Substitutions in an antibody Fv modelled against a BolA family transcriptional regulator

The target was a BolA family transcriptional regulator, with this sequence: MTPEQLQALIRRSLPDAEVHAEDLTGTRDHWRLTVISEAFEGERLVAQHRMINEALAAQLKDNTIHALSLKTYTPARWAEAN

The starting Fv, numbered sequentially along each chain, was: VH: QVQLQESGPGLVKPSETLSLTCTVSGGSSSISDYFWGWIRQPPGKGLEWIGSILLMINTDYNPSLKSRVTISVDTSKNQFSLKMNSMTAADTAVYYCARLRDRDDYSSSRRYDLTWDYWGQGTLVTVSS VL: QSALTQPPSVSGAPGQRVAISCTGSSAYIGARNHVHWYQQLPRTAPKLLIYGTNKRPSGVPDRFSGSQSGTSASLVITGLQPEDEADYFCQSNSDSLIETVFGTGTKVTVL

Computed backbone of the complex, before any changes:
């Protein structure tokens, strides 16, 4: 699994998504993801995280992704945090 | 109403691993609709967030503790657990499990109201030297 | 090294007003970060007292109120009662959203 593959999978559901992926262990199965998308506008945080878990459901089910630390932002929230 | 109950040993030897379990009960609460987590309080001191878990797989940990903390879920028992390695006397505290709730005001990208709305009664863990 | 700082203690007589401050950097208290408050009675778990800066959960008396301005938040107790003697903690989340930060805590003493 690569950062580019993670972004492509997420963009199938969230076409505007910007994805920052950090490999936590060097084994390409423990990821820290930061996802920025307008699709999160007006959504509760649990719903935002559920959107990403659904986008990666196959990889989570087959253990291609073994562990996930997820942060979600709207573009406005992200711009002000950085 | 949601109820949380901590269980596990009250005494741990230095360098050993703490293992605590939180049992969630009280009707129809869906574990997947909330974050769950662990918070500790050394005697006479303040509250320290240890970590959180959402949807059984999305974890986040206090950076000062993350190298030695794991939070996991057992959906068949409606439980989540804390494992903390390499315990020292500084880890002596009351350990709480709790629910982190995403409150109702989410119409804006500008605000988050994440609150700890249900707490267990706490369990004292002593690390004896 | 706490990101949210509170006075260690405040005191007041019954019927009086006390205020508890909570200060931090703009990463923790600002336009993006509401402050929440917890009451902890002796030997009990914390209880949510104020959320979203100034909102009271059901069952919390209206003598408890909150406000926020700049990088500071305040909890005010009016008409102080003996049962209000407790520790009070502010809480926010970091800009990373799910990281929780608690304030240093304030002991309220009723004289």
């Amino acid at each position: 699994m690569t950062p580019e593959q993670l972004q492509a999978l997420i963009r199938r559901s969230l076409p505007d998504a910007e994805v920052h992926a950090e490999d936590l262990t060097g084994t390409r199965d423990h990821w820290r993801l930061t996802v920025i998308s307008e699709a999160f506008e007006g959504e509760r945080l649990v719903a935002q995280h559920r959107m990403i878990n659904e986008a990666l459901a196959a990889q989570l089910k087959d253990n291609t992704i073994h562990a996930l630390s997820l942060k979600t932002y709207t573009p406005a929230r992200w711009a002000e945090a950085n | 109403q949601v109820q949380l109950q901590e269980s596990g040993p009250g005494l741990v030897k230095p360098s050993e691993t703490l293992s605590l379990t939180c049992t969630v009960s009280g009707g129809s609460s869906s574990i997947s609709d909330y974050f769950w987590g662990w918070i500790r309080q050394p005697p006479g001191k303040g509250l320290e967030w240890i970590g959180s878990i959402l949807l059984m797989i999305n974890t986040d940990y206090n950076p000062s503790l993350k190298s030695r903390v794991t939070i996991s879920v057992d959906t068949s028992k409606n439980q989540f657990s804390l494992k903390m390695n390499s315990m020292t006397a500084a880890d002596t505290a009351v350990y709480y499990c709790a629910r982190l709730r995403d409150r109702d005001d989410y119409s804006s990208s500008r605000r988050y109201d994440l609150t700890w709305d249900y707490w267990g009664q706490g369990t004292l863990v002593t690390v004896s030297s | 090294q706490s990101a949210l700082t509170q006075p260690p203690s405040v005191s007041g007589a019954p019927g009086q007003r006390v205020a508890i401050s909570c200060t931090g950097s703009s990463a923790y208290i600002g336009a993006r970060n509401h402050v929440h408050w917890y009451q902890q009675l002796p030997r009990t778990a914390p209880k949510l007292l104020i959320y979203g800066t100034n909102k009271r959960p059901s069952g919390v008396p209206d003598r408890f109120s909150g406000s926020q301005s700049g990088t500071s938040a305040s909890l005010v107790i009016t008409g102080l009662q003996p049962e209000d003697e407790a520790d009070y903690f502010c809480q926010s989340n970091s800009d990373s959203l799910i990281e929780t930060v608690f304030g240093t805590g304030t002991k309220v003493t009723v004289l």

All structures and outcomes here were predicted by computation, and none was tested experimentally.

The first mutant combined VH Met56Leu and Ile57Gly in CDR-H2, and the model said it strengthened the interface. Met56 had made no steady contact, whereas leucine lay against Arg50 and Asn53 on a target helix. Gly57 gave up isoleucine's contact with target Leu60 and just brushed Leu68, while VH Asp102 gained a backbone hydrogen bond with target Arg44. Either the new packing or glycine's flexibility may have helped. This mutant became the baseline.

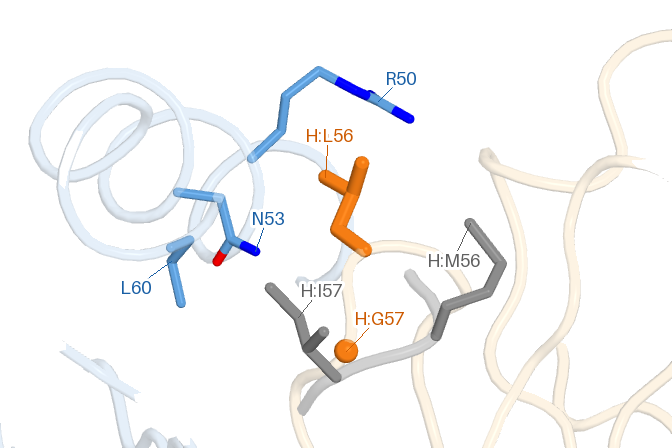
VH Met56Leu and Ile57Gly are shown near target Arg50, Asn53 and Leu60, with old side chains gray, new ones orange and target residues blue. Here and below, any dashes link polar atoms that lie close in one sampled model; the text counts only contacts that most of the models share.

Swapping in VH Asp102Ser and Arg111Met, both in CDR-H3, left a weaker predicted binder. Asp102 had rested against target Arg44 and hydrogen-bonded with both it and the backbone of Leu45, where a helix begins. Serine, short and uncharged, kept none of this. Arg111 had only grazed target Arg77, so position 102 was the likelier cause. The baseline stayed.

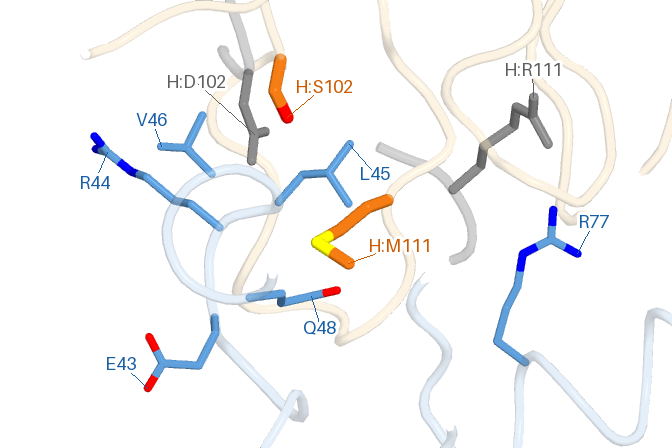
VH Asp102Ser and Arg111Met are shown with target Arg44, Leu45 and Arg77.

Next came VH Leu54Gly with VL Ile98Asp, a pair that seemed to hurt binding in the prediction. Leu54, in CDR-H2, had covered target Val46 and His49, and glycine had no side chain to do so. In CDR-L3, Asp98 exchanged faint contacts with target Leu45, His49 and Leu70 for a salt bridge to Lys71. That charge pair apparently could not repay the lost hydrophobic packing, and neither substitution was kept.

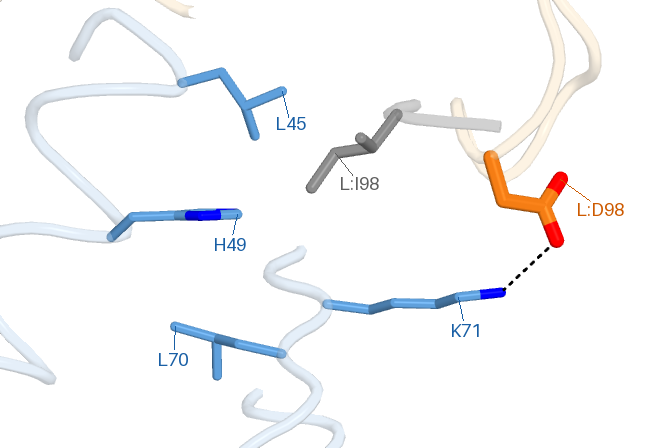
VL Ile98Asp is shown among target Leu45, His49, Leu70 and Lys71.

The mutant with VH Leu56Glu and Asp102Glu was predicted to outbind the baseline. Glu56 lost leucine's contacts with target Arg50 and Asn53. Glu102, one methylene longer than aspartate, preserved the hydrogen bonds and added a salt bridge to target Arg44 and packing against Leu45. Elsewhere, VH Gly57 formed a main-chain hydrogen bond with target Leu68, and VH Lys66 no longer sat near the like charge of target Arg32. The longer reach at 102 was a plausible contributor, though it was not isolated. Both substitutions entered the baseline.

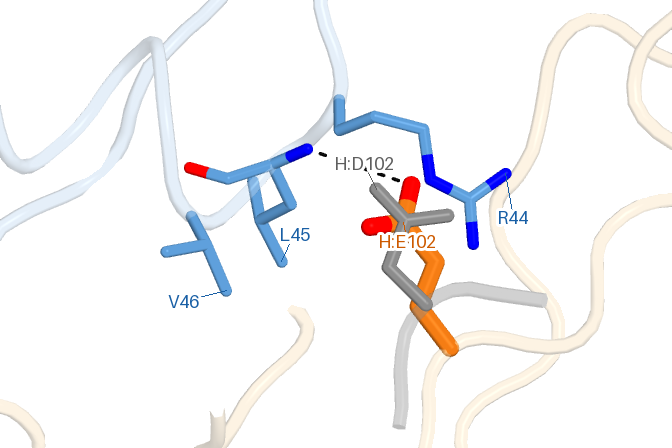
VH Asp102Glu is shown beside target Arg44, Leu45 and Val46.

VH Glu102Thr with VL Leu97Thr made the Fv stick far less tightly in the model. No reliable bound arrangement emerged, so new contacts could not be read. Threonine lacked the charge and length with which Glu102 had engaged target Arg44 and Leu45, and it also shortened the CDR-L3 side chain that had leaned on target Arg77. The baseline was unchanged.

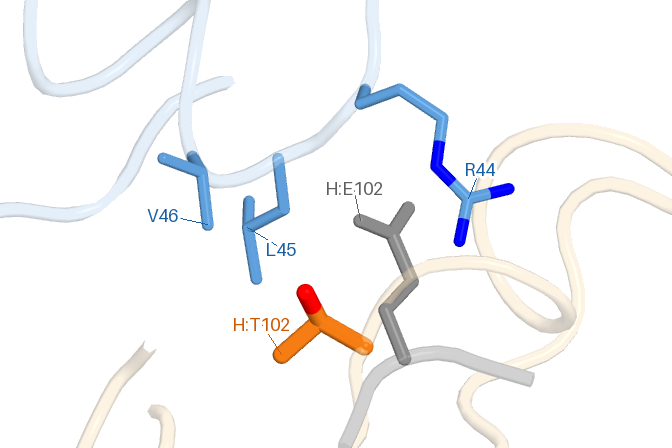
VH Glu102Thr is overlaid on the baseline pose near target Arg44, Leu45 and Val46.

For VH Glu102Asp with VL Asp95Gly, the predicted binding verdict was much worse. Aspartate still held target Leu45 but lost every contact with Arg44. In CDR-L3, Gly95 dropped a backbone hydrogen bond with target Tyr73, and the salt bridge from VL Glu99 to target Arg32 also disappeared. Aspartate had served at 102 in earlier baselines, so the size of the loss may have reflected loosening of both loops at once. The pair was discarded.

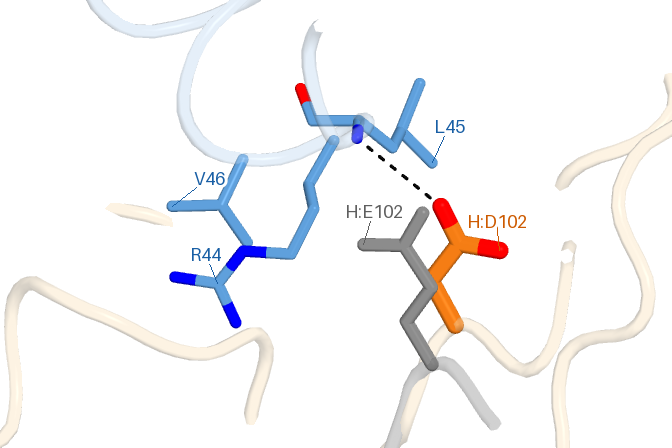
VH Glu102Asp is shown with target Arg44, Leu45 and Val46.

The model said VH Thr59Ile with VL Leu97Thr left the interface about as strong as before. Position 59, in CDR-H2, bonded to Leu68 on a target strand through main-chain atoms, which isoleucine supplied just as well. Thr97 lost the contact with target Arg77 at little apparent cost, which pointed to position 102 as the main trouble in the earlier double-threonine mutant. With no clear gain, the baseline stood.

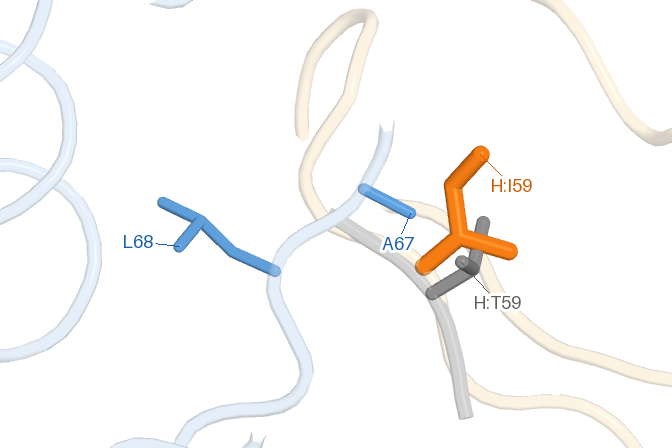
VH Thr59Ile is shown alongside target Ala67 and Leu68.

Introducing VH Asp33Ile and VL Leu97Phe gave a weaker predicted binder. In CDR-H1, Asp33 had formed a salt bridge with target Arg50, whereas isoleucine only skimmed Arg50 and Val46. Phe97 reached beyond target Arg77 to Leu45, Lys71 and Tyr73, but touching more did not mean fitting better. The lost charge or the bulky ring could have been responsible, and neither substitution was retained.

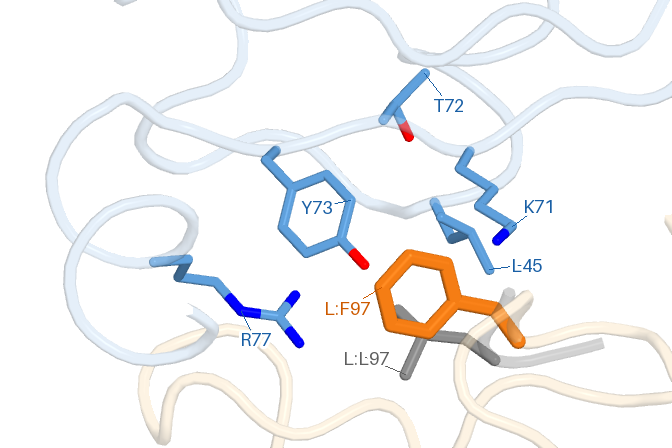
VL Leu97Phe is shown among target Leu45, Lys71, Tyr73 and Arg77.

VH Leu54Lys with Leu55His appeared, in the prediction, to hurt binding badly. These leucines had lain along the target helix, Leu54 on Val46 and His49, and Leu55 on Asn53. The mutant could not be placed on the target with confidence. As with glycine earlier, removing the hydrophobic side chain at 54 was probably costly, and lysine may also have clashed electrostatically with target Arg50. The baseline kept both leucines.

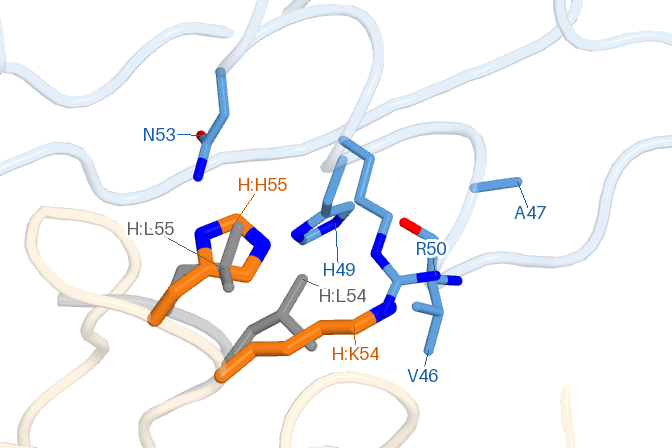
VH Leu54Lys and Leu55His are overlaid on the baseline pose by target Val46, His49, Arg50 and Asn53.

The mutant with VH Asp33Ser and Tyr106Glu roughly matched the baseline in predicted binding. Serine gave up the salt bridge with target Arg50, and neither residue at 106, in CDR-H3, touched the target steadily. The bridge therefore looked dispensable, suggesting that the earlier Asp33Ile mutant had suffered more from isoleucine itself or from VL Phe97. The baseline carried on unaltered.

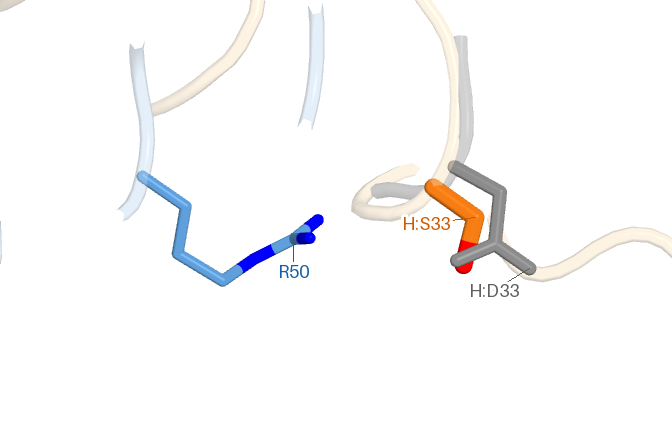
VH Asp33Ser is shown next to target Arg50.

Put simply, VH Thr59Gln with Leu114Gly was expected to make the Fv stick far less tightly. No trustworthy complex was obtained. Position 59 had worked through its backbone and had accepted isoleucine, although glutamine might behave differently. Leu114, in CDR-H3, had packed against target Leu45, and stripping away that hydrophobic partner was the more likely problem. Both were set aside.

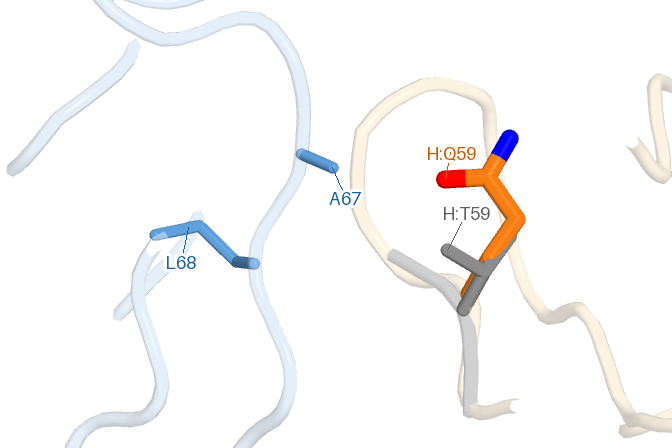
VH Thr59Gln is overlaid on the baseline pose beside target Ala67 and Leu68.

With VH Ser30Gly and VL Asp95Glu, the computed verdict on binding was an improvement. Position 30, in CDR-H1, made no steady contact before or after. Asp95 had offered only a backbone hydrogen bond with target Tyr73. Glu95 hydrogen-bonded to Tyr73, packed against it and Ala81, and made a backbone hydrogen bond with Arg77. Its reach toward the target's C-terminal helix plausibly outweighed the loss of two contacts, VL Ile98 with target His49 and VL Glu99 with target Arg32. This mutant became the baseline.

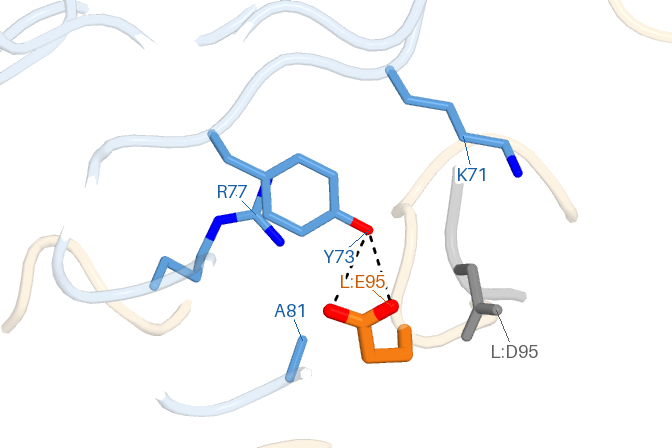
VL Asp95Glu is shown with target Tyr73, Arg77 and Ala81.

According to the model, VH Arg103Glu with Arg111Tyr weakened the interface. Neither CDR-H3 position held the target steadily in either form, so direct contacts did not explain the result. VL Glu95 did lose its hold on target Tyr73, and VL Arg32 its packing on target Glu80, hinting at an indirect shift. The arginines stayed.

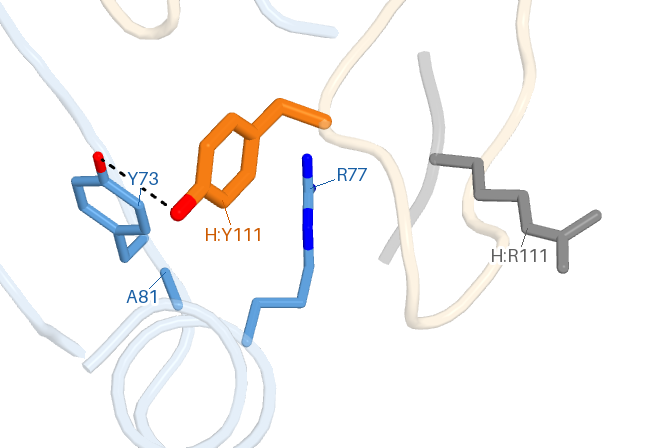
VH Arg111Tyr is shown with target Tyr73, Arg77 and Ala81.

Swapping in VH Arg110Tyr and Tyr112Leu, further along CDR-H3, left a much weaker predicted binder. Arg110 had formed a salt bridge with target Glu80, whereas the neutral tyrosine settled against Arg77. Tyr112 had hydrogen-bonded to target Gln48 and packed on Arg77, while leucine, lacking the hydroxyl, touched only Leu45. VL Glu95 again let go of target Tyr73. Nonspecific packing seemed a poor replacement for matched polar contacts, and the baseline was retained.

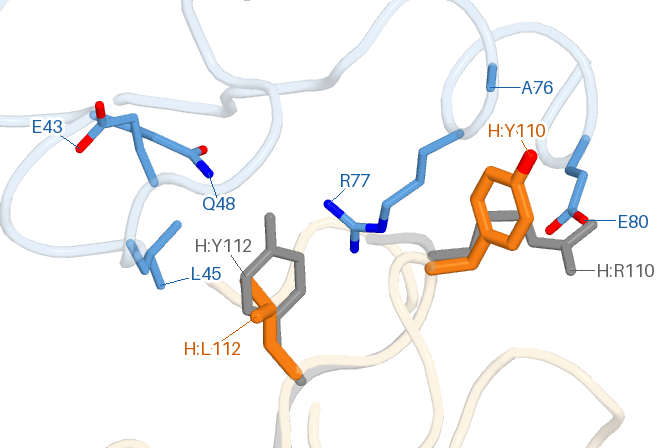
VH Arg110Tyr and Tyr112Leu are shown around target Leu45, Gln48, Arg77 and Glu80.

VH Glu102Thr with Tyr112Asn looked severely damaging to modelled binding. Like the earlier mutant with Thr102, it yielded no dependable placement on the target. Threonine presumably could not reproduce glutamate's hold on target Arg44 and Leu45, and asparagine was probably too short to span Gln48 and Arg77 as tyrosine had. Neither went forward.

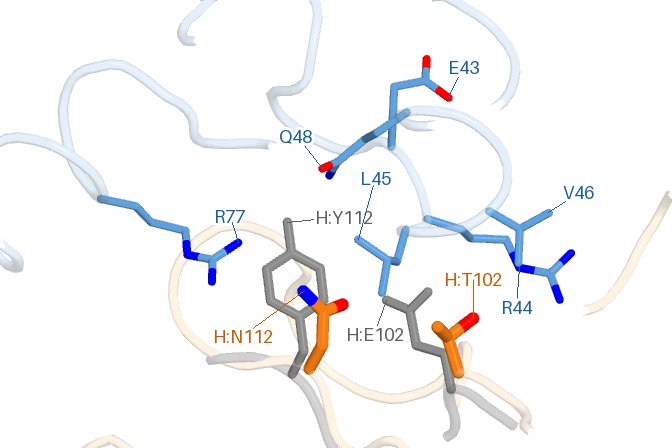
VH Glu102Thr and Tyr112Asn are overlaid on the baseline pose near target Arg44, Leu45, Gln48 and Arg77.

The mutant with VL Ser96Gly and Leu97Thr was predicted to underperform the baseline. Gly96 traded packing on target Lys71 for backbone hydrogen bonds with His49 and Thr72, while Thr97 left Leu45 and Arg77 for Lys71. VL Glu95 lost its hydrogen bond to target Tyr73, and VH Tyr112 came off target Arg77. Since Thr97 had been tolerated once, glycine may have reshaped CDR-L3, or Leu97 may have mattered more alongside Glu95. The baseline remained.

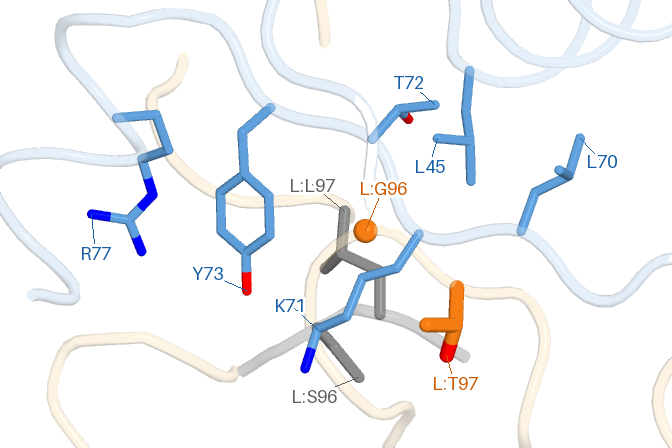
VL Ser96Gly and Leu97Thr are shown with target Leu45, Lys71, Thr72 and Arg77.

The best design overall therefore carried VH Ser30Gly, Met56Glu, Ile57Gly and Asp102Glu, together with VL Asp95Glu. It was predicted to bind far better than the starting Fv, with moderate confidence in its interface. Its sequence was: VH: QVQLQESGPGLVKPSETLSLTCTVSGGSSGISDYFWGWIRQPPGKGLEWIGSILLEGNTDYNPSLKSRVTISVDTSKNQFSLKMNSMTAADTAVYYCARLRERDDYSSSRRYDLTWDYWGQGTLVTVSS VL: QSALTQPPSVSGAPGQRVAISCTGSSAYIGARNHVHWYQQLPRTAPKLLIYGTNKRPSGVPDRFSGSQSGTSASLVITGLQPEDEADYFCQSNSESLIETVFGTGTKVTVL

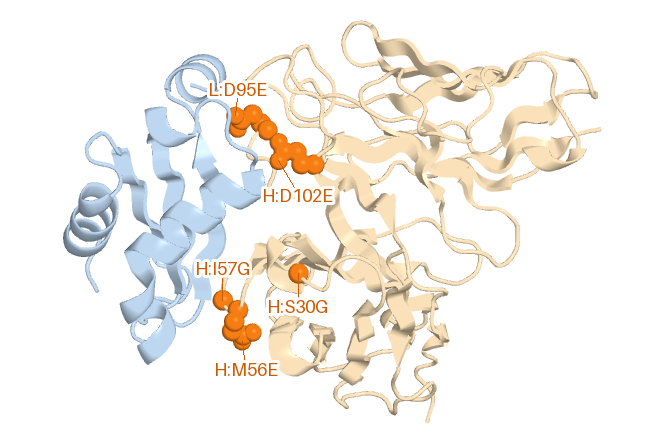
The final complex is shown with the target pale blue, the Fv pale orange and side chains that differ from the start as orange spheres.

Taken together, and remembering that substitutions always came in pairs, the predictions favored hydrophobic cover for target Leu45, Val46 and His49, supplied by VH Phe35, Leu54 and Leu114. Around that patch they favored long acidic side chains, with glutamate at VH 102 for target Arg44 and the Leu45 backbone, and at VL 95 for target Tyr73 and Arg77. Target Glu80 was met by arginines at VH 110 and VL 32, and target Gln48 and Arg77 by the ring and hydroxyl of VH Tyr112. VH Gly57 and Thr59 held target Leu68 through their backbones.

The predictions left some latitude at VH 33, 59 and 106. They disfavored shortening or neutralizing VH 102, losing the leucines at VH 54 and 114, replacing VH Arg110 and Tyr112, and putting glycine at VL 95 or 96. Above all, they argued against giving up established packing or polar anchors merely to make new contacts.